Mutating a nanobody against the bacterial UPF0102 protein UV26_C0029G0009

Target sequence: MSTPIKKTGAEGEKIAERYLLSRGYKILKRNWFCYAGELDIVAFKHKLIFVEVKTLSRKVGEDPSVMLTRRKRLKWYHTSNYFLLRHWLLGADWRYDFVGVIKDGEKYLLKHYKNISIP

Starting nanobody, numbered sequentially rather than by an antibody scheme: QVQLQESGGGLVQAGGSLRLSCAASGRTSSLYLMGWFRQAPGKEREFVAAVVLSSGRTYYADSVKGRFTISRDNAKNTVFLQMNSLKPEDTAVYYCAGRDRTSIGSVGDPDLYWGKGTQVTVSS

Predicted complex (target, then binder):
Amino acid sequence: MSTPIKKTGAEGEKIAERYLLSRGYKILKRNWFCYAGELDIVAFKHKLIFVEVKTLSRKVGEDPSVMLTRRKRLKWYHTSNYFLLRHWLLGADWRYDFVGVIKDGEKYLLKHYKNISIP
Amino acid sequence: QVQLQESGGGLVQAGGSLRLSCAASGRTSSLYLMGWFRQAPGKEREFVAAVVLSSGRTYYADSVKGRFTISRDNAKNTVFLQMNSLKPEDTAVYYCAGRDRTSIGSVGDPDLYWGKGTQVTVSS
């Protein structure tokens, strides 16, 4: 096994975070985890926003929902509800966003999908 | 700003019941979530139950589901915790807590209002 390829997920999350900050989002947590799963970014702009970050292939899909199985969406829903409980944010407004980061040569392209239906 | 006052604690035998009350006063208009935490000696404070004041939706720790019931009287800015089938493990100081909706989005800061606590002791 050669040296593992550096995971673009870590770079992608940093790029997504910078993008969100530049758009006026406040970042509350990064890589938060519990026994039910992990949340990539928890942000705030008028409401709580749970953000999933994915490194996409050069063939960019139009709809990120095809990247999430029902099982993964349910896991995201349960994990976010644990977050709300643990931080006593029960009953607050929240939404789910998806950020796709595509490596295009030496640069990155970013696509932000707001208000994904979860579950 | 917001003051929370607990009452109803005391000594009770295992299997018994107790009803806690928490009255909120002061600037309560943006208070949206109220509930209970507890802390036993030598342990970290833990969540017990909560109610969203506008909708009445309730949440419970697994350890108290089916035994404890949280309810509210919004006209009096008061929440209640009915504790049934009490066990010695329920012995703790019970704290009322409240969350103001204007504190949502604070980084790492649970801007909670806290009562002074009321002792619940369950003897075997």

The site centered on the target's W88–A92 loop, flanked by helical F83, L85 and H87 and strand residues K26, L28, K29, F44 and L48. The nanobody surrounded target W88 with L33, F37, F47, A50, A97, R99 and L112, while its CDR3 reached across to the strands. All structures and outcomes here came from computational prediction, and none was measured in a laboratory. Each round mutated the template, the best design up to that point.

In round 1, L112I was predicted to strengthen binding and became the template. This CDR3 residue lay against target W88 both before and after, so the contacts did not explain the gain. Isoleucine, branching nearer the backbone, may have fitted the indole ring better.

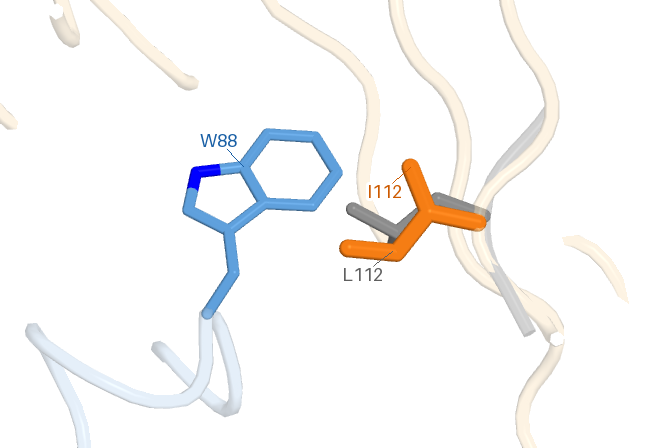
L112I beside target W88, with the old side chain gray, the new one orange and target residues blue. In every panel, a dashed line is a polar contact in that particular model; the text goes by what most predictions agree on, which may be fewer bonds.

Round 2 brought T102S+V107L+D111A, all in CDR3, and predicted affinity rose. Binder V107 had touched only target L28, whereas the longer leucine also reached K29, F83 and H87. Positions 102 and 111 had no lasting contacts in either form. Fuller hydrophobic packing was a plausible cause, though not an isolated one, and all three mutations were carried forward.

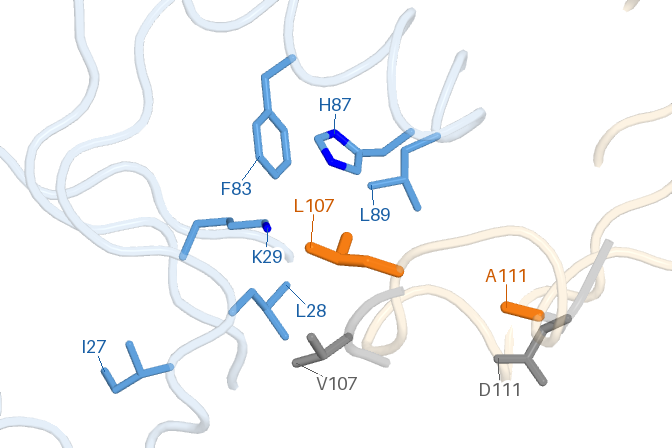
V107L and D111A with target I27, L28, K29, F83, H87 and L89.

Y59F+G98A+S106L, in round 3, left predicted affinity about level, and the template stayed. Binder position 59 in CDR2 rested on target L90 with or without its hydroxyl, suggesting that the ring sufficed. In CDR3, positions 98 and 106 still only grazed target W88 and K26, respectively.

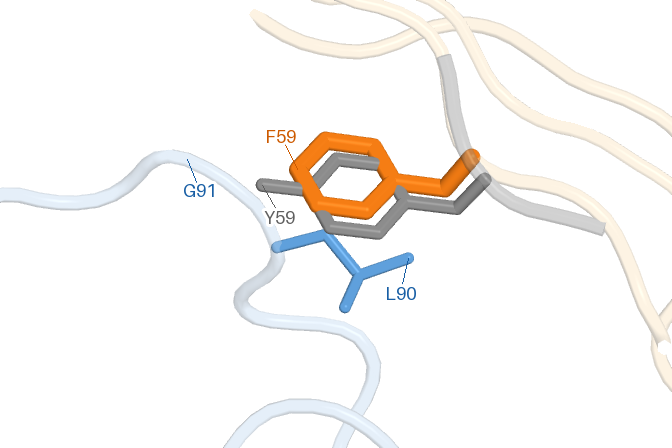
Y59F next to target L90 and G91.

Round 4 tried R99L, which was predicted to weaken binding greatly. The CDR3 arginine had hydrogen-bonded to the backbone of target H87 and W88 while lying along W88 and L89. The variant could not be placed reliably. Leucine offers a nonpolar surface but no side-chain hydrogen-bond donors, so the arginine probably served as a polar anchor.

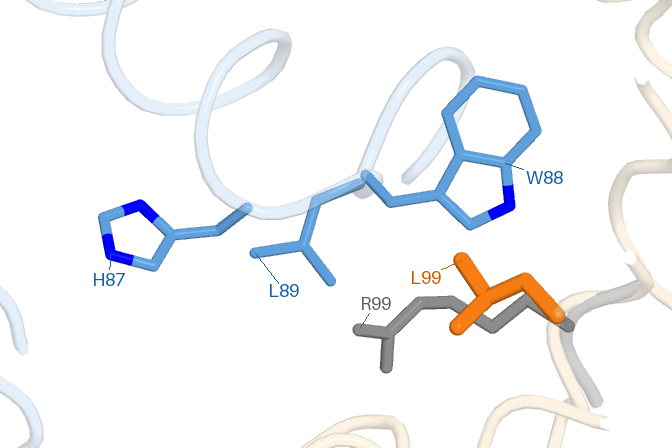
R99L laid onto the template's pose, with target H87, W88 and L89.

With A50L in round 5, predicted affinity fell steeply. The small CDR2 alanine had sat directly against target W88, and leucine yielded no dependable binding mode. The larger side chain likely took up room that the tryptophan needed.

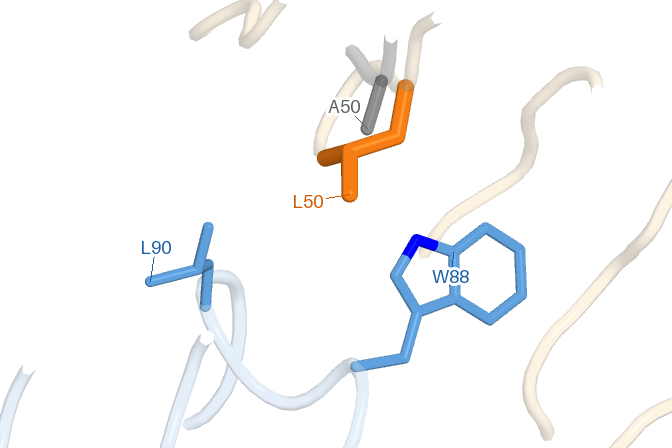
A50L beside target W88 and L90.

Round 6 combined Y32V+Y59W+L107H and was predicted to impair binding severely, leaving the complex unresolved. Binder Y32 in CDR1 had hydrogen-bonded to the target's L90 backbone and covered G91, a reach valine lacks. Tryptophan added bulk by target L90, and histidine brought polarity to the patch around target L28 and F83. Any of these could have contributed.

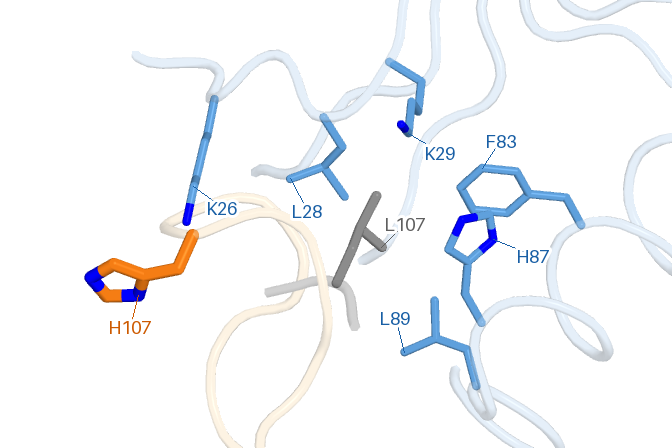
L107H overlaid on the template's pose, with target K26, L28, K29, F83, H87 and L89.

In round 7, Y59W+G105F+S106D sharply lowered predicted affinity. Binder W59 touched target G91 as well as L90, and F105 leaned on target K26 and F44, but the backbone hydrogen bond from binder G105 to K26 disappeared. D106 made no stable contact. Binder R99 also lost its bond to target H87, and I104 its contact with target L48. The added bulk may have shifted CDR3, trading established interactions for poorer ones.

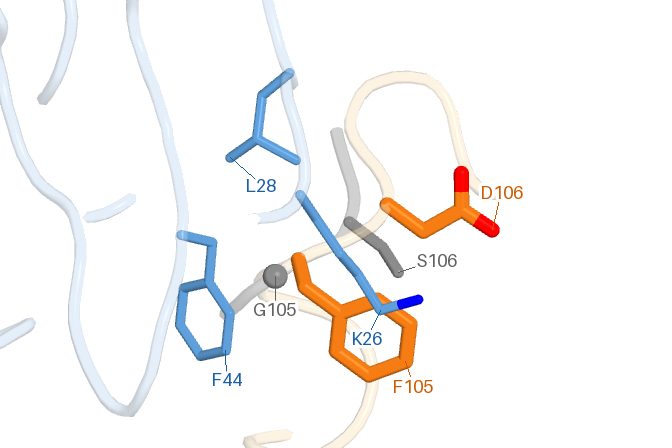
G105F and S106D with target K26, L28 and F44.

G35R+G98D+L107N, in round 8, was predicted to weaken binding drastically, and no credible arrangement emerged. The glycines, in CDR1 and CDR3, had each skimmed target W88, so the mutations put bulk and charge beside its ring. Asparagine also replaced the leucine facing target L28 and F83. Crowding and lost hydrophobic packing were both plausible but could not be separated.

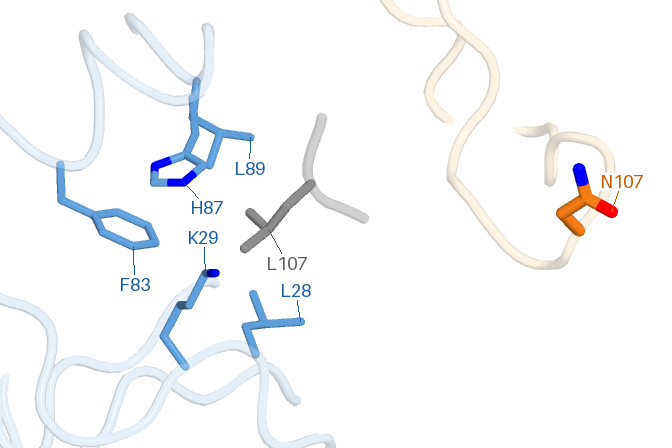
L107N set on the template's pose, with target L28, K29, F83, H87 and L89.

Round 9 introduced Y32D+I104Y+G105S, and predicted affinity dropped heavily, with the binder's position uncertain. Binder I104 had nestled among target F44, L48, L89 and A92, where tyrosine may have been too large. Aspartate removed the ring over target G91, and serine altered the glycine whose backbone bonded to target K26. No single cause could be assigned.

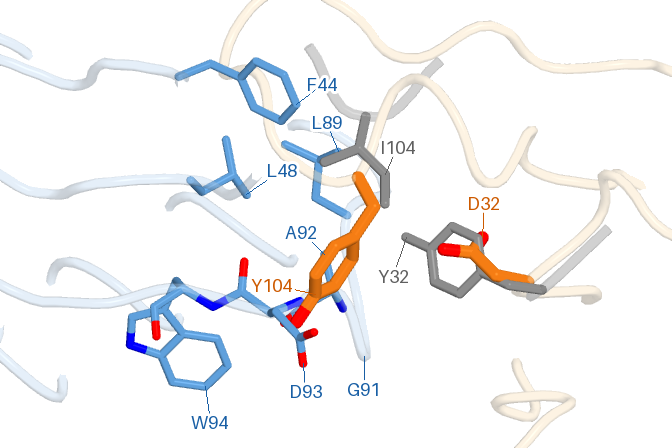
I104Y and Y32D laid onto the template's pose, with target F44, L48, L89, G91, A92, D93 and W94.

G35A alone, in round 10, was predicted to impair binding greatly. Alanine, like glycine, only brushed target W88, yet binder F47 and A50 lost contact with that ring and R99 lost its bond to target H87. Binder Y32 gained hydrogen bonds to the target's G91 and A92 backbone, and binder V52 met G91, without making up the loss. One extra methyl apparently changed how the target loop was seated.

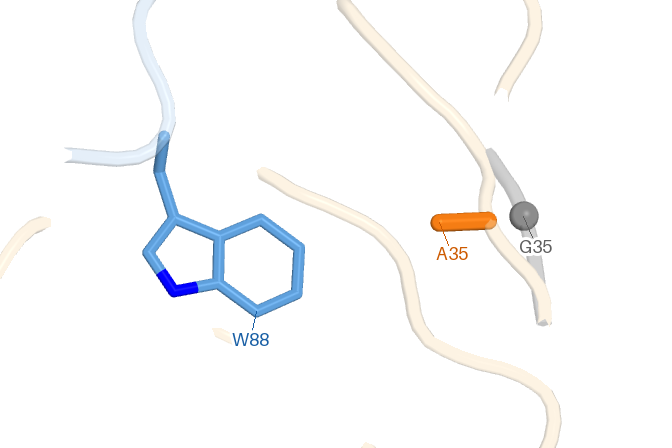
G35A by target W88, with the old binder laid onto the new pose.

For Y32W+Y59F+I112L in round 11, predicted affinity fell a long way. Binder W32 spread over target L89 through A92 but lacked tyrosine's hydrogen bond to L90, and binder I104 lost target A92. F59 added contact with target G91, while L112 still met W88. The missing bond was a reasonable suspect, although this combination also undid the gain from round 1.

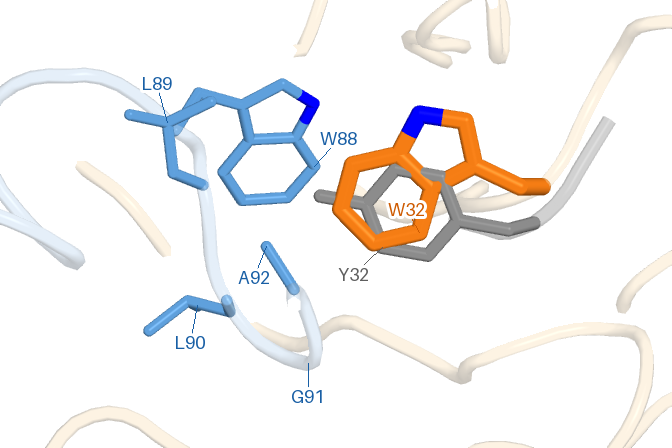
Y32W against target W88, L89, L90, G91 and A92.

Round 12 tested S30G+S106N+P110D, which was predicted to improve binding and became the template. Binder position 106 gave up its marginal touch on target K26, and neither position 30 in CDR1 nor 110 in CDR3 held a contact before or after. The contacts offered no explanation, though altered loop conformational preferences were possible.

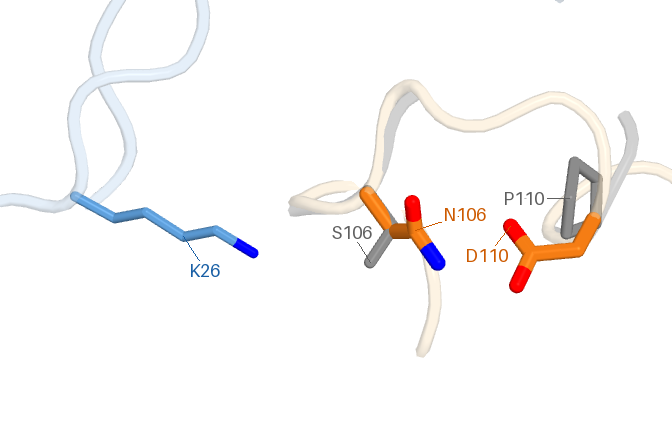
S106N and P110D, shown with target K26.

L33R, in round 13, was predicted to weaken binding profoundly. The CDR1 leucine had bridged target W88 and L90, and the arginine variant had no trustworthy placement. A long, charged side chain was probably a poor match between these hydrophobic residues.

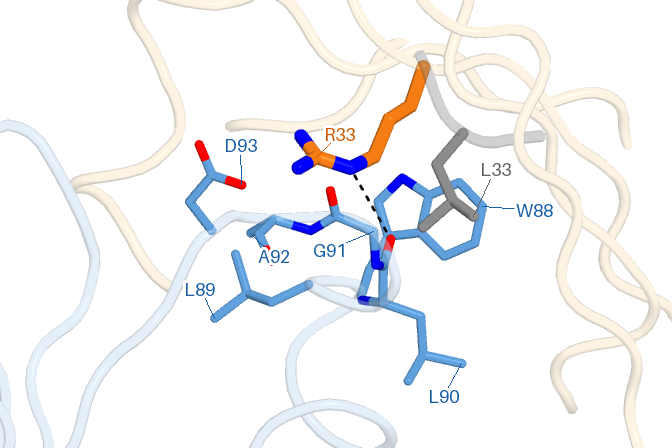
L33R with target W88, L89, L90, G91, A92 and D93.

In round 14, V52I+Y59W+I104Q brought a large fall in predicted affinity and no convincing complex. Binder V52 in CDR2 had lightly touched target L90 and G91, so both isoleucine and tryptophan added bulk near L90. Glutamine put a polar amide into the nonpolar pocket by target F44 and L48. Either effect might have been responsible.

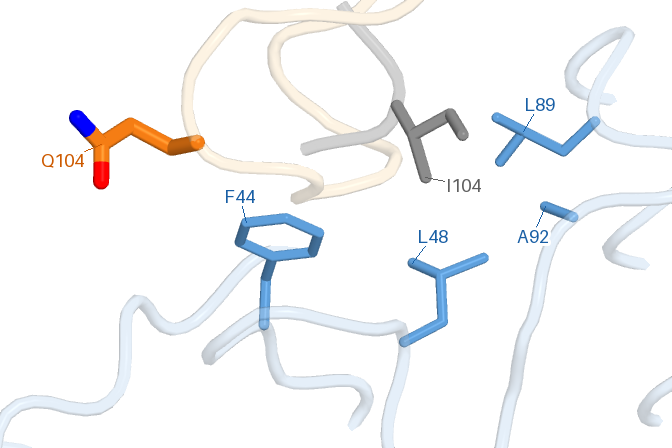
I104Q overlaid on the template's pose, with target F44, L48, L89 and A92.

Round 15, L33E+L107I+I112A, was predicted to impair binding severely, and the nanobody found no well-defined seat. Glutamate placed a charge by target W88 and L90, alanine shortened another side chain lining W88, and isoleucine reshaped the contact near target L28 and F83. The result was consistent with position 33 disfavoring either charge, without isolating that effect.

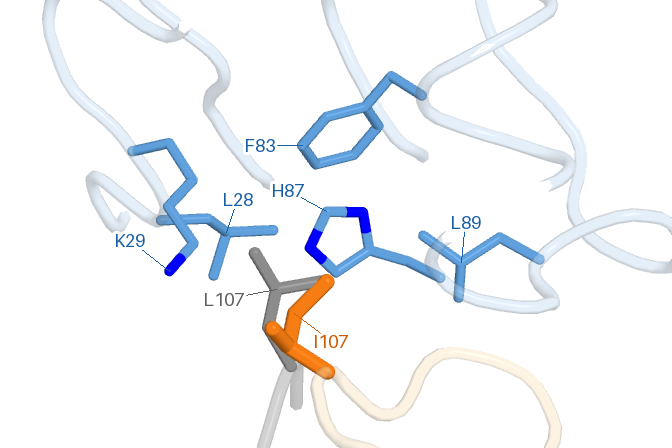
L107I beside target L28, K29, F83, H87 and L89.

The best design overall came from round 12 and carried S30G+T102S+S106N+V107L+P110D+D111A+L112I. Its predicted binding was far stronger than the starting nanobody's, although the modelled interface was only moderately confident.

Final sequence: QVQLQESGGGLVQAGGSLRLSCAASGRTSGLYLMGWFRQAPGKEREFVAAVVLSSGRTYYADSVKGRFTISRDNAKNTVFLQMNSLKPEDTAVYYCAGRDRSSIGNLGDDAIYWGKGTQVTVSS

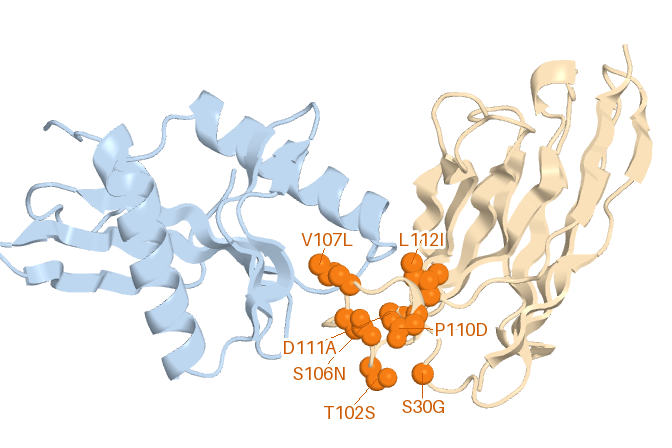
The whole final complex, with the target pale blue, the binder pale orange and side chains differing from the start as orange spheres.

The predictions favored a close-fitting, hydrophobic enclosure for target W88, built from binder L33, F37, F47, A97 and I112, with G35 and A50 kept small. They also favored hydrogen bonds to the target loop's backbone, from binder R99 to H87 and W88 and from binder Y32 to L90. Single mutations supported the choices at binder positions 33, 35, 50, 99 and 112, while F37, F47 and A97 were never varied.

Evidence from combined mutations, and so less certain, favored tyrosine at binder position 32 and tyrosine or phenylalanine at 59 over target L90. It also pointed to aliphatic I104 in the target's F44 and L48 pocket, G105 with its backbone bond to target K26, and L107 against target L28 and F83. Binder positions 30, 102, 106, 110 and 111 had room for change. The predictions argued against bulk at binder positions 35 and 50, charged or polar groups in the hydrophobic contacts, and extra packing bought at the cost of the existing hydrogen bonds.